# Recognizing a helical face of an anti-sigma factor antagonist

A helical surface poses a particular problem for a binder. Most of its backbone groups already form hydrogen bonds with one another, so recognition depends largely on covering nonpolar side chains without stranding their polar neighbors away from water. Here a nanobody meets such a surface on an anti-sigma factor antagonist from Streptomycetaceae.

Target sequence: MSPYLRTRTIDGCVVAELSGEIDIVAAMEITPPLDALTRAPGPGLVVDLEPVDFIDCSGLSVLCRVRSRVRGNGGQVQFVCSRPPTLKVLRATGLLNAFRPVPSVYEALARIGRP

Starting nanobody: QVQLVESGGGLVQAGGSLRLSCAASGLTFSDYIMAWFRRAPGKEREFVAAILDSLDRTYYADSVKGRFTISRDHAKNTVSLQMNSLRPEDTAVYYCAAYRVDVLGGRVFLLTEHYWGQGTRVTVSA

Modelled complex:
Amino acid sequence: MSPYLRTRTIDGCVVAELSGEIDIVAAMEITPPLDALTRAPGPGLVVDLEPVDFIDCSGLSVLCRVRSRVRGNGGQVQFVCSRPPTLKVLRATGLLNAFRPVPSVYEALARIGRP
Amino acid sequence: QVQLVESGGGLVQAGGSLRLSCAASGLTFSDYIMAWFRRAPGKEREFVAAILDSLDRTYYADSVKGRFTISRDHAKNTVSLQMNSLRPEDTAVYYCAAYRVDVLGGRVFLLTEHYWGQGTRVTVSA
């Protein structure tokens, strides 16, 4: 069981919760289960970054892969993040506008299904 | 075309040693982080060890730290896992993996492509 990734289902949507320090080891560990979650079209995916303490470029690469796979299947993905250090990383890497994170899982769920 | 072929698995008694080898073709180690994962019966695949060639860095799961050593040989284009002080809980299929990386200014970017071998079985008897 990975200490970096937990999944749960809320209102038919999968919520993938990331935790801890998301560096190269974590990125490698979470890639296979995230690939499985994103292999086929689904009702929606929420990626919850609130429990993340640190994320580097290898971790961000995994998030970009998740987004690309979900969008490629015609699905919806929403990112949850309100913590200033993580938002600063997203801004500095040019991902803030692509990810458009919302401050809570409930806000993310409300956006899924709204074209 | 990238191919990863593992070898060296087998049956060994607890406390023994095995050395796994991963023959890599179609890749240059400096572009990859090379890793070993394992999957025990009824469990999910888990990280064991990795080597980032370009920065000469190694990584180990806590459960194997001090017992396992990852290494590479550029001449043979192989990655090895020396497994010492084996325990029954080390019983698993061991997979070699290669994840494409970019290293810019000391920052490691995990690129899209990654590859897996077919696995080699290790059984540690009590």

All structures and effects on binding described here are computed, not measured. Residues are numbered sequentially along each chain, without an antibody numbering scheme.

At the start, binder residues Ile33, Phe37, Phe47 and Tyr99 gather around target Met28, while binder Tyr59 covers target Ile24 and Val25. The nanobody's long CDR3 loop also reaches target Cys57, Ser58, Ser61 and Arg65. Each step mutates the binder, starting from the best design so far, and is judged against that design.

## Around target Met28

The first step, Tyr99→Asn in CDR3, is predicted to weaken binding greatly. Tyrosine lies against target Met28 and Thr31 and hydrogen-bonds to the Met28 backbone. With asparagine, no reliable arrangement of the complex emerges. A short amide probably cannot replace the ring's broad surface, and tyrosine stays.

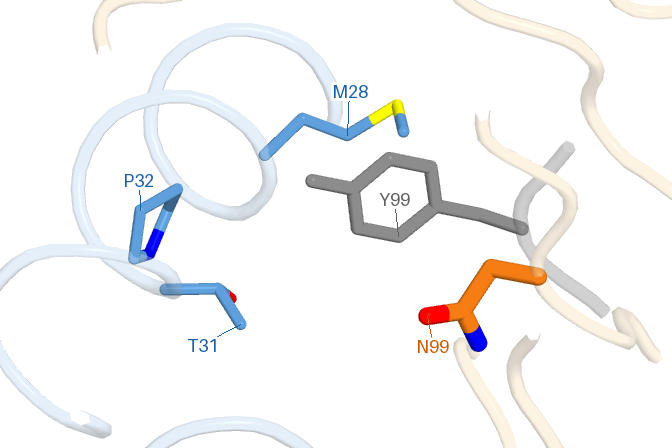
Tyr99→Asn beside target Met28, Thr31 and Pro32, with the old side chain gray, the new one orange and target residues blue. Throughout, dashed lines are the polar contacts of just the one model drawn; a bond that most other predictions lack is treated as absent in the text.

Ala35→Leu, in CDR1, is expected to hurt badly. Alanine only grazes target Met28, and the leucine variant cannot be placed on the target with confidence. Although leucine suits methionine chemically, there may be no room here for its bulk.

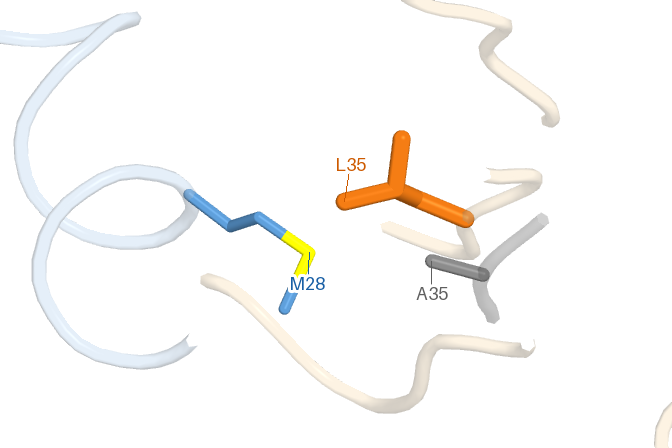
Ala35→Leu near target Met28.

Pairing Asp56→Gly in CDR2 with Tyr99→Gly sharply weakens predicted binding. Binder Asp56 has no lasting contact to lose, whereas glycine at 99 removes the ring that meets target Met28 and Thr31. That loss is a plausible cause, but either glycine could loosen its loop, and the modelled complex is too uncertain to interpret.

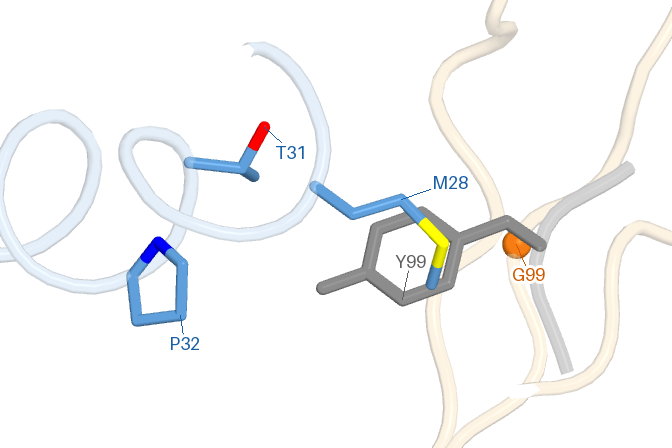
Tyr99→Gly with target Met28, Thr31 and Pro32.

Ala50→Ile in CDR2, together with Leu110→Gln in CDR3, is expected to hurt severely. Binder Ala50 just brushes target Met28. Binder Leu110 rests on target Ile24, Ala27 and Ser58, and its backbone hydrogen-bonds to Ser61. The variant has no dependable binding geometry, which could reflect crowding at 50, a polar group in a nonpolar niche at 110, or both.

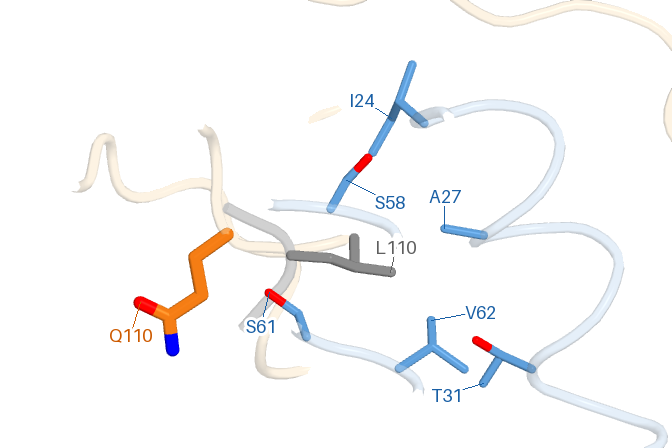
Leu110→Gln, laid onto the earlier design's pose, among target residues including Ile24, Ala27, Ser58 and Ser61.

With Tyr99→His, binding is predicted to be much weaker. Histidine keeps an aromatic ring, but a smaller, more polar one that may cover target Met28 and Thr31 poorly. Its own contacts cannot be assigned reliably, and the starting nanobody remains the best design so far.

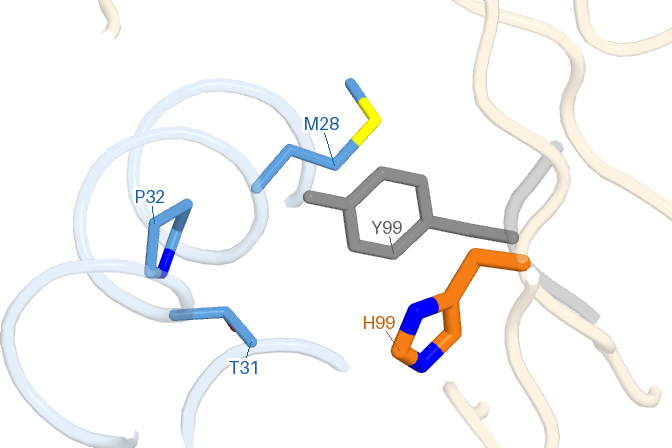
Tyr99→His next to target Met28, Thr31 and Pro32.

## Between target Cys57 and Met28

Arg107→Gln, in CDR3, is predicted to strengthen binding and is carried forward. Both side chains lie against target Cys57, so the contacts do not explain the gain. One possibility is that a neutral residue sits more comfortably where arginine has no evident salt-bridge partner on the target.

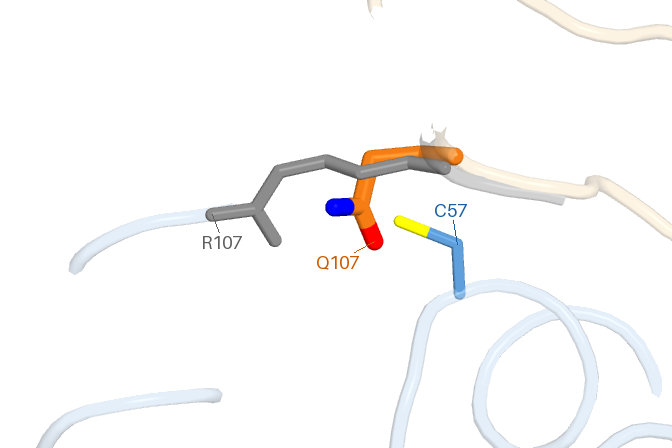
Arg107→Gln beside target Cys57.

The next step, Tyr99→Gln, is expected to hurt. Glutamine keeps none of tyrosine's steady contacts with target Met28 and Thr31. Elsewhere, binder Phe37 leaves target Glu29, and binder His114 loses a hydrogen bond to target Asp35. New packing of binder Val108 on target Ile24 and binder Leu110 on target Ser61 apparently does not compensate.

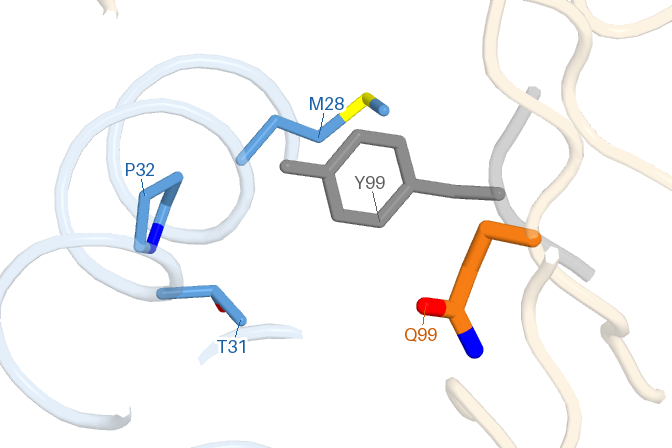
Tyr99→Gln with target Met28, Thr31 and Pro32.

Combining Ile33→Phe in CDR1 with Phe109→His in CDR3 is predicted to weaken binding greatly. Isoleucine touches target Met28 and phenylalanine touches target Cys57, but the variant yields no trustworthy complex. One mutation adds bulk and the other polarity, and their effects cannot be separated.

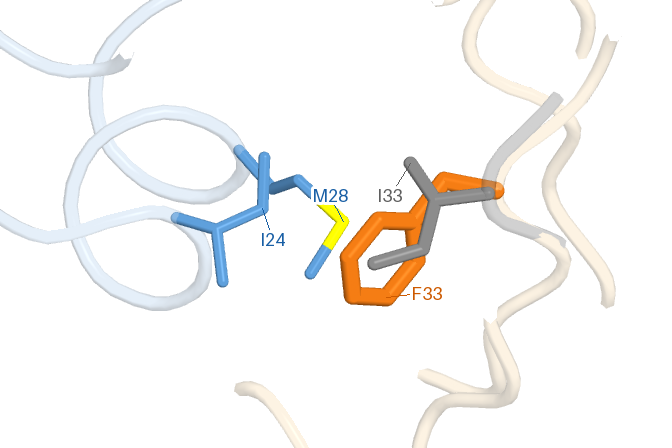
Ile33→Phe near target Ile24 and Met28.

Gln107→Ser leaves predicted binding essentially unchanged, so glutamine stays. Serine maintains the contact with target Cys57 despite being shorter. Side-chain length seems to matter little here, which fits the idea that the earlier gain comes from removing arginine's charged group.

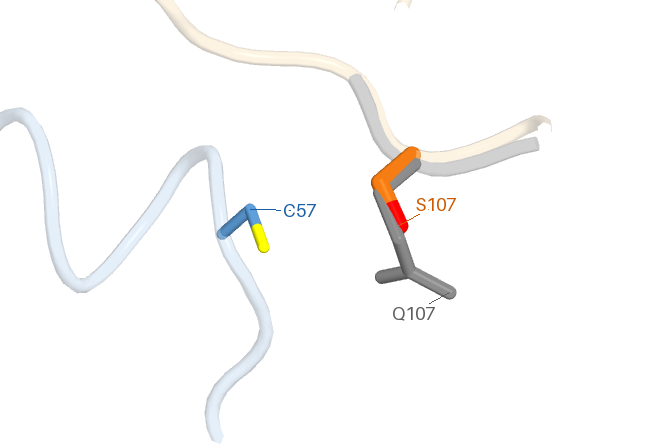
Gln107→Ser beside target Cys57.

Ile33→Asp is expected to hurt badly. Isoleucine offers a hydrocarbon surface to target Met28, while the aspartate variant finds no convincing placement. Burying a carboxylate against methionine would strip away its water without supplying a countercharge, a likely reason for the loss.

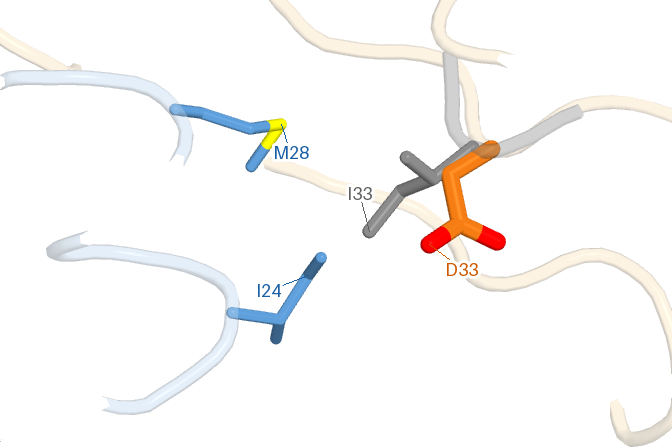
Ile33→Asp, laid onto the earlier design's pose, near target Ile24 and Met28.

## CDR3 over target Ala27 and Met28

Leu110→Val is predicted to weaken binding sharply. Leucine contacts target Ala27 and makes a backbone hydrogen bond to Ser61, whereas valine merely skims Ile24 and Ser61. Binder Ala50 and Trp116 gain contacts with target Met28 and Pro32, respectively, without rescuing the design. Nonpolar character alone appears insufficient, since valine is shorter and branches closer to the backbone.

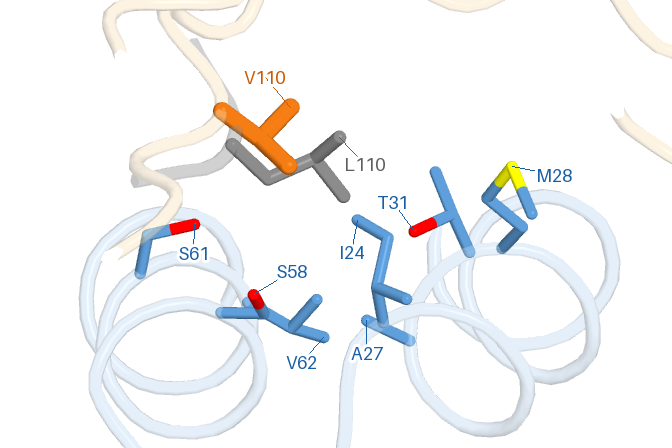
Leu110→Val among target residues including Ile24, Ala27 and Ser61.

Tyr99→Phe is expected to help, and it joins Gln107 in the best design so far. The ring stays against target Met28, although the hydrogen bond to that residue's backbone and the contact with Thr31 disappear. The backbone of binder Val108 gains further hydrogen bonding to target Ser58. Tyrosine's hydroxyl may cost more to remove from water than its bond repays, or its absence may let the loop settle better.

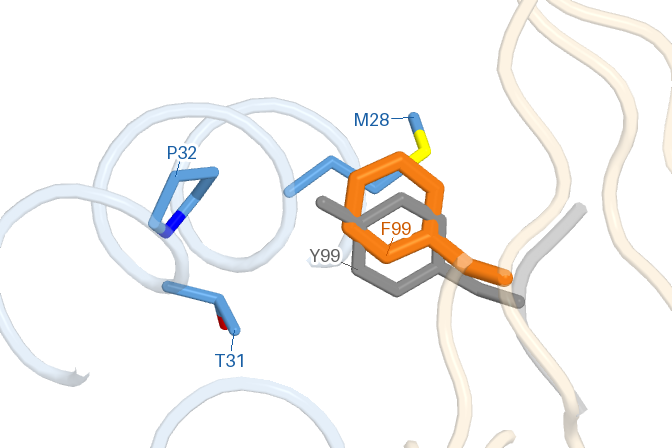
Tyr99→Phe beside target Met28, Thr31 and Pro32.

Making Phe99→Asn and Val108→Ile together greatly weakens predicted binding. Asparagine scarcely reaches target Met28. Isoleucine touches target Ile24 and keeps the backbone-to-backbone bond with Ser58, though not the additional bond to that residue. Binder Glu44, Arg45 and Thr112 also lose their respective contacts with target Met1, Pro32 and Arg65. The earlier asparagine result points toward the missing ring, but this step does not isolate it.

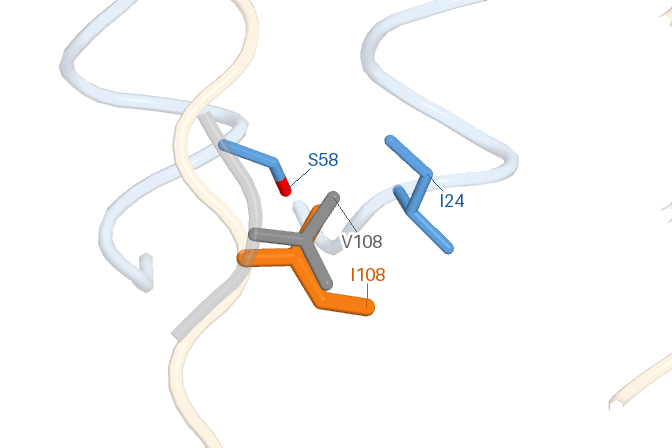
Val108→Ile with target Ile24 and Ser58.

## Along the target from Ile24 to Asp35

Ile33→Val with His114→Tyr is predicted to strengthen binding, and both mutations are kept. Valine preserves isoleucine's contacts with target Ile24 and Met28. Tyrosine, near the end of CDR3, retains histidine's contact with target Thr31 and hydrogen bond to Asp35, and adds packing against Pro32 and Asp35. This wider coverage is a plausible explanation, although neither mutation is tested alone.

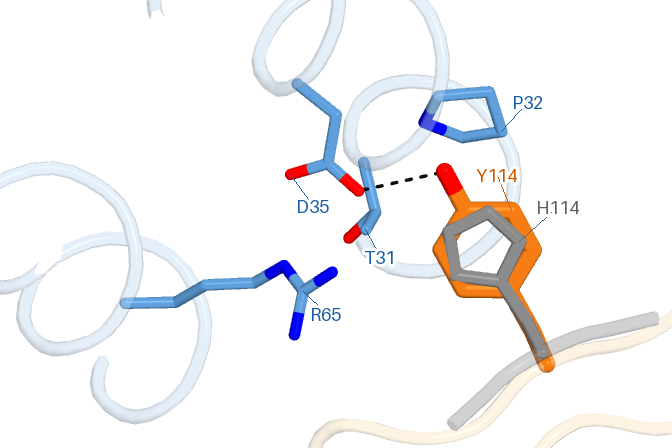
His114→Tyr near target Thr31, Pro32, Asp35 and Arg65.

Phe99→Thr combined with Tyr114→Trp is expected to hurt severely. Threonine loses the hold on target Met28. Tryptophan reaches target Met28 and Thr31 but gives up Pro32 and Asp35, including the hydrogen bond. Binder Phe37 trades target Glu29 for Pro32, while binder Val33 and Leu110 lose target Ile24 and Ala27, respectively. The disturbance is widespread and cannot be assigned to either mutation alone.

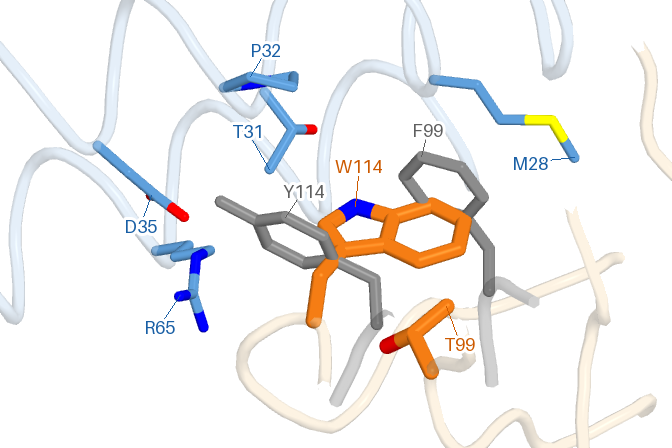
Tyr114→Trp and Phe99→Thr with target Met28, Thr31, Pro32, Asp35 and Arg65.

Arg57→Ser in CDR2, together with Val108→Ile, makes no appreciable difference to predicted binding, and neither is adopted. Neither residue at binder position 57 steadily touches the target. Isoleucine at 108 keeps valine's contact with target Ile24 and the backbone-to-backbone bond with Ser58, while the additional Ser58 bond lapses. Such tolerance makes sense for a position that works partly through its main chain.

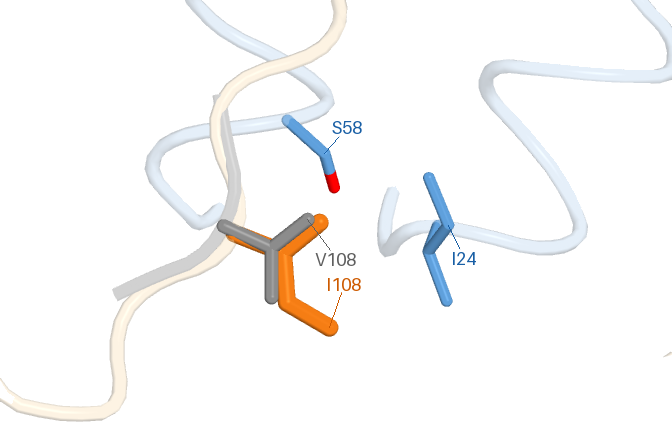
Val108→Ile beside target Ile24 and Ser58.

Phe99→Ile is predicted to weaken binding, so phenylalanine stays. Where the ring rests on target Met28, isoleucine only grazes Thr31. Binder Val33 loses target Ile24 and Met28, and binder Phe37 shifts from Met28 to Pro32, although binder Ala50 and Tyr59 pick up contacts with Met28. A branched aliphatic group apparently cannot organize this cluster as a flat ring does.

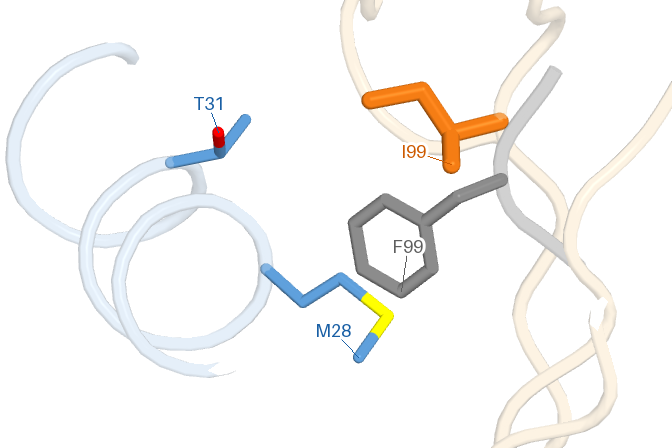
Phe99→Ile near target Met28 and Thr31.

## The interface as a whole

The best design overall carries Ile33→Val, Tyr99→Phe, Arg107→Gln and His114→Tyr. It is predicted to bind far more strongly than the starting nanobody, and its interface is modelled with confidence.

Final nanobody: QVQLVESGGGLVQAGGSLRLSCAASGLTFSDYVMAWFRRAPGKEREFVAAILDSLDRTYYADSVKGRFTISRDHAKNTVSLQMNSLRPEDTAVYYCAAFRVDVLGGQVFLLTEYYWGQGTRVTVSA

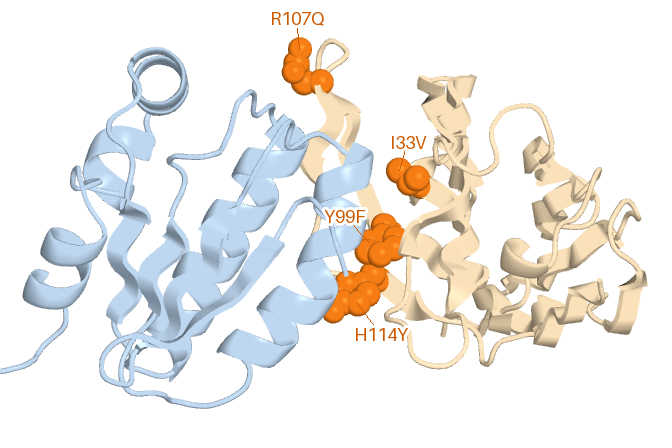
The final complex, with the target pale blue, the binder pale orange and side chains that differ from the start shown as orange spheres.

The predictions favor a nonpolar enclosure for target Met28, built from binder Val33, Phe37, Phe47 and Phe99, with binder Tyr59 covering neighboring Ile24 and Val25. Phenylalanine is the best residue tried at 99, ahead of tyrosine, and position 33 accepts valine or isoleucine.

Along CDR3, they favor leucine at 110 against target Ala27, and backbone hydrogen bonds from binder positions 108, 110 and 112 to target Ser58, Ser61 and Arg65. Neutral glutamine or serine suits 107 better than arginine. Tyrosine at 114, favored in combination with Val33, spans target Thr31, Pro32 and Asp35.

The predictions argue against smaller polar or aliphatic replacements for the ring at 99, a negative charge at 33, leucine's bulk at 35 and a shortened side chain at 110. At this site they favor close nonpolar fit around the methionine, even at the price of a hydrogen bond, with polar contacts placed farther out.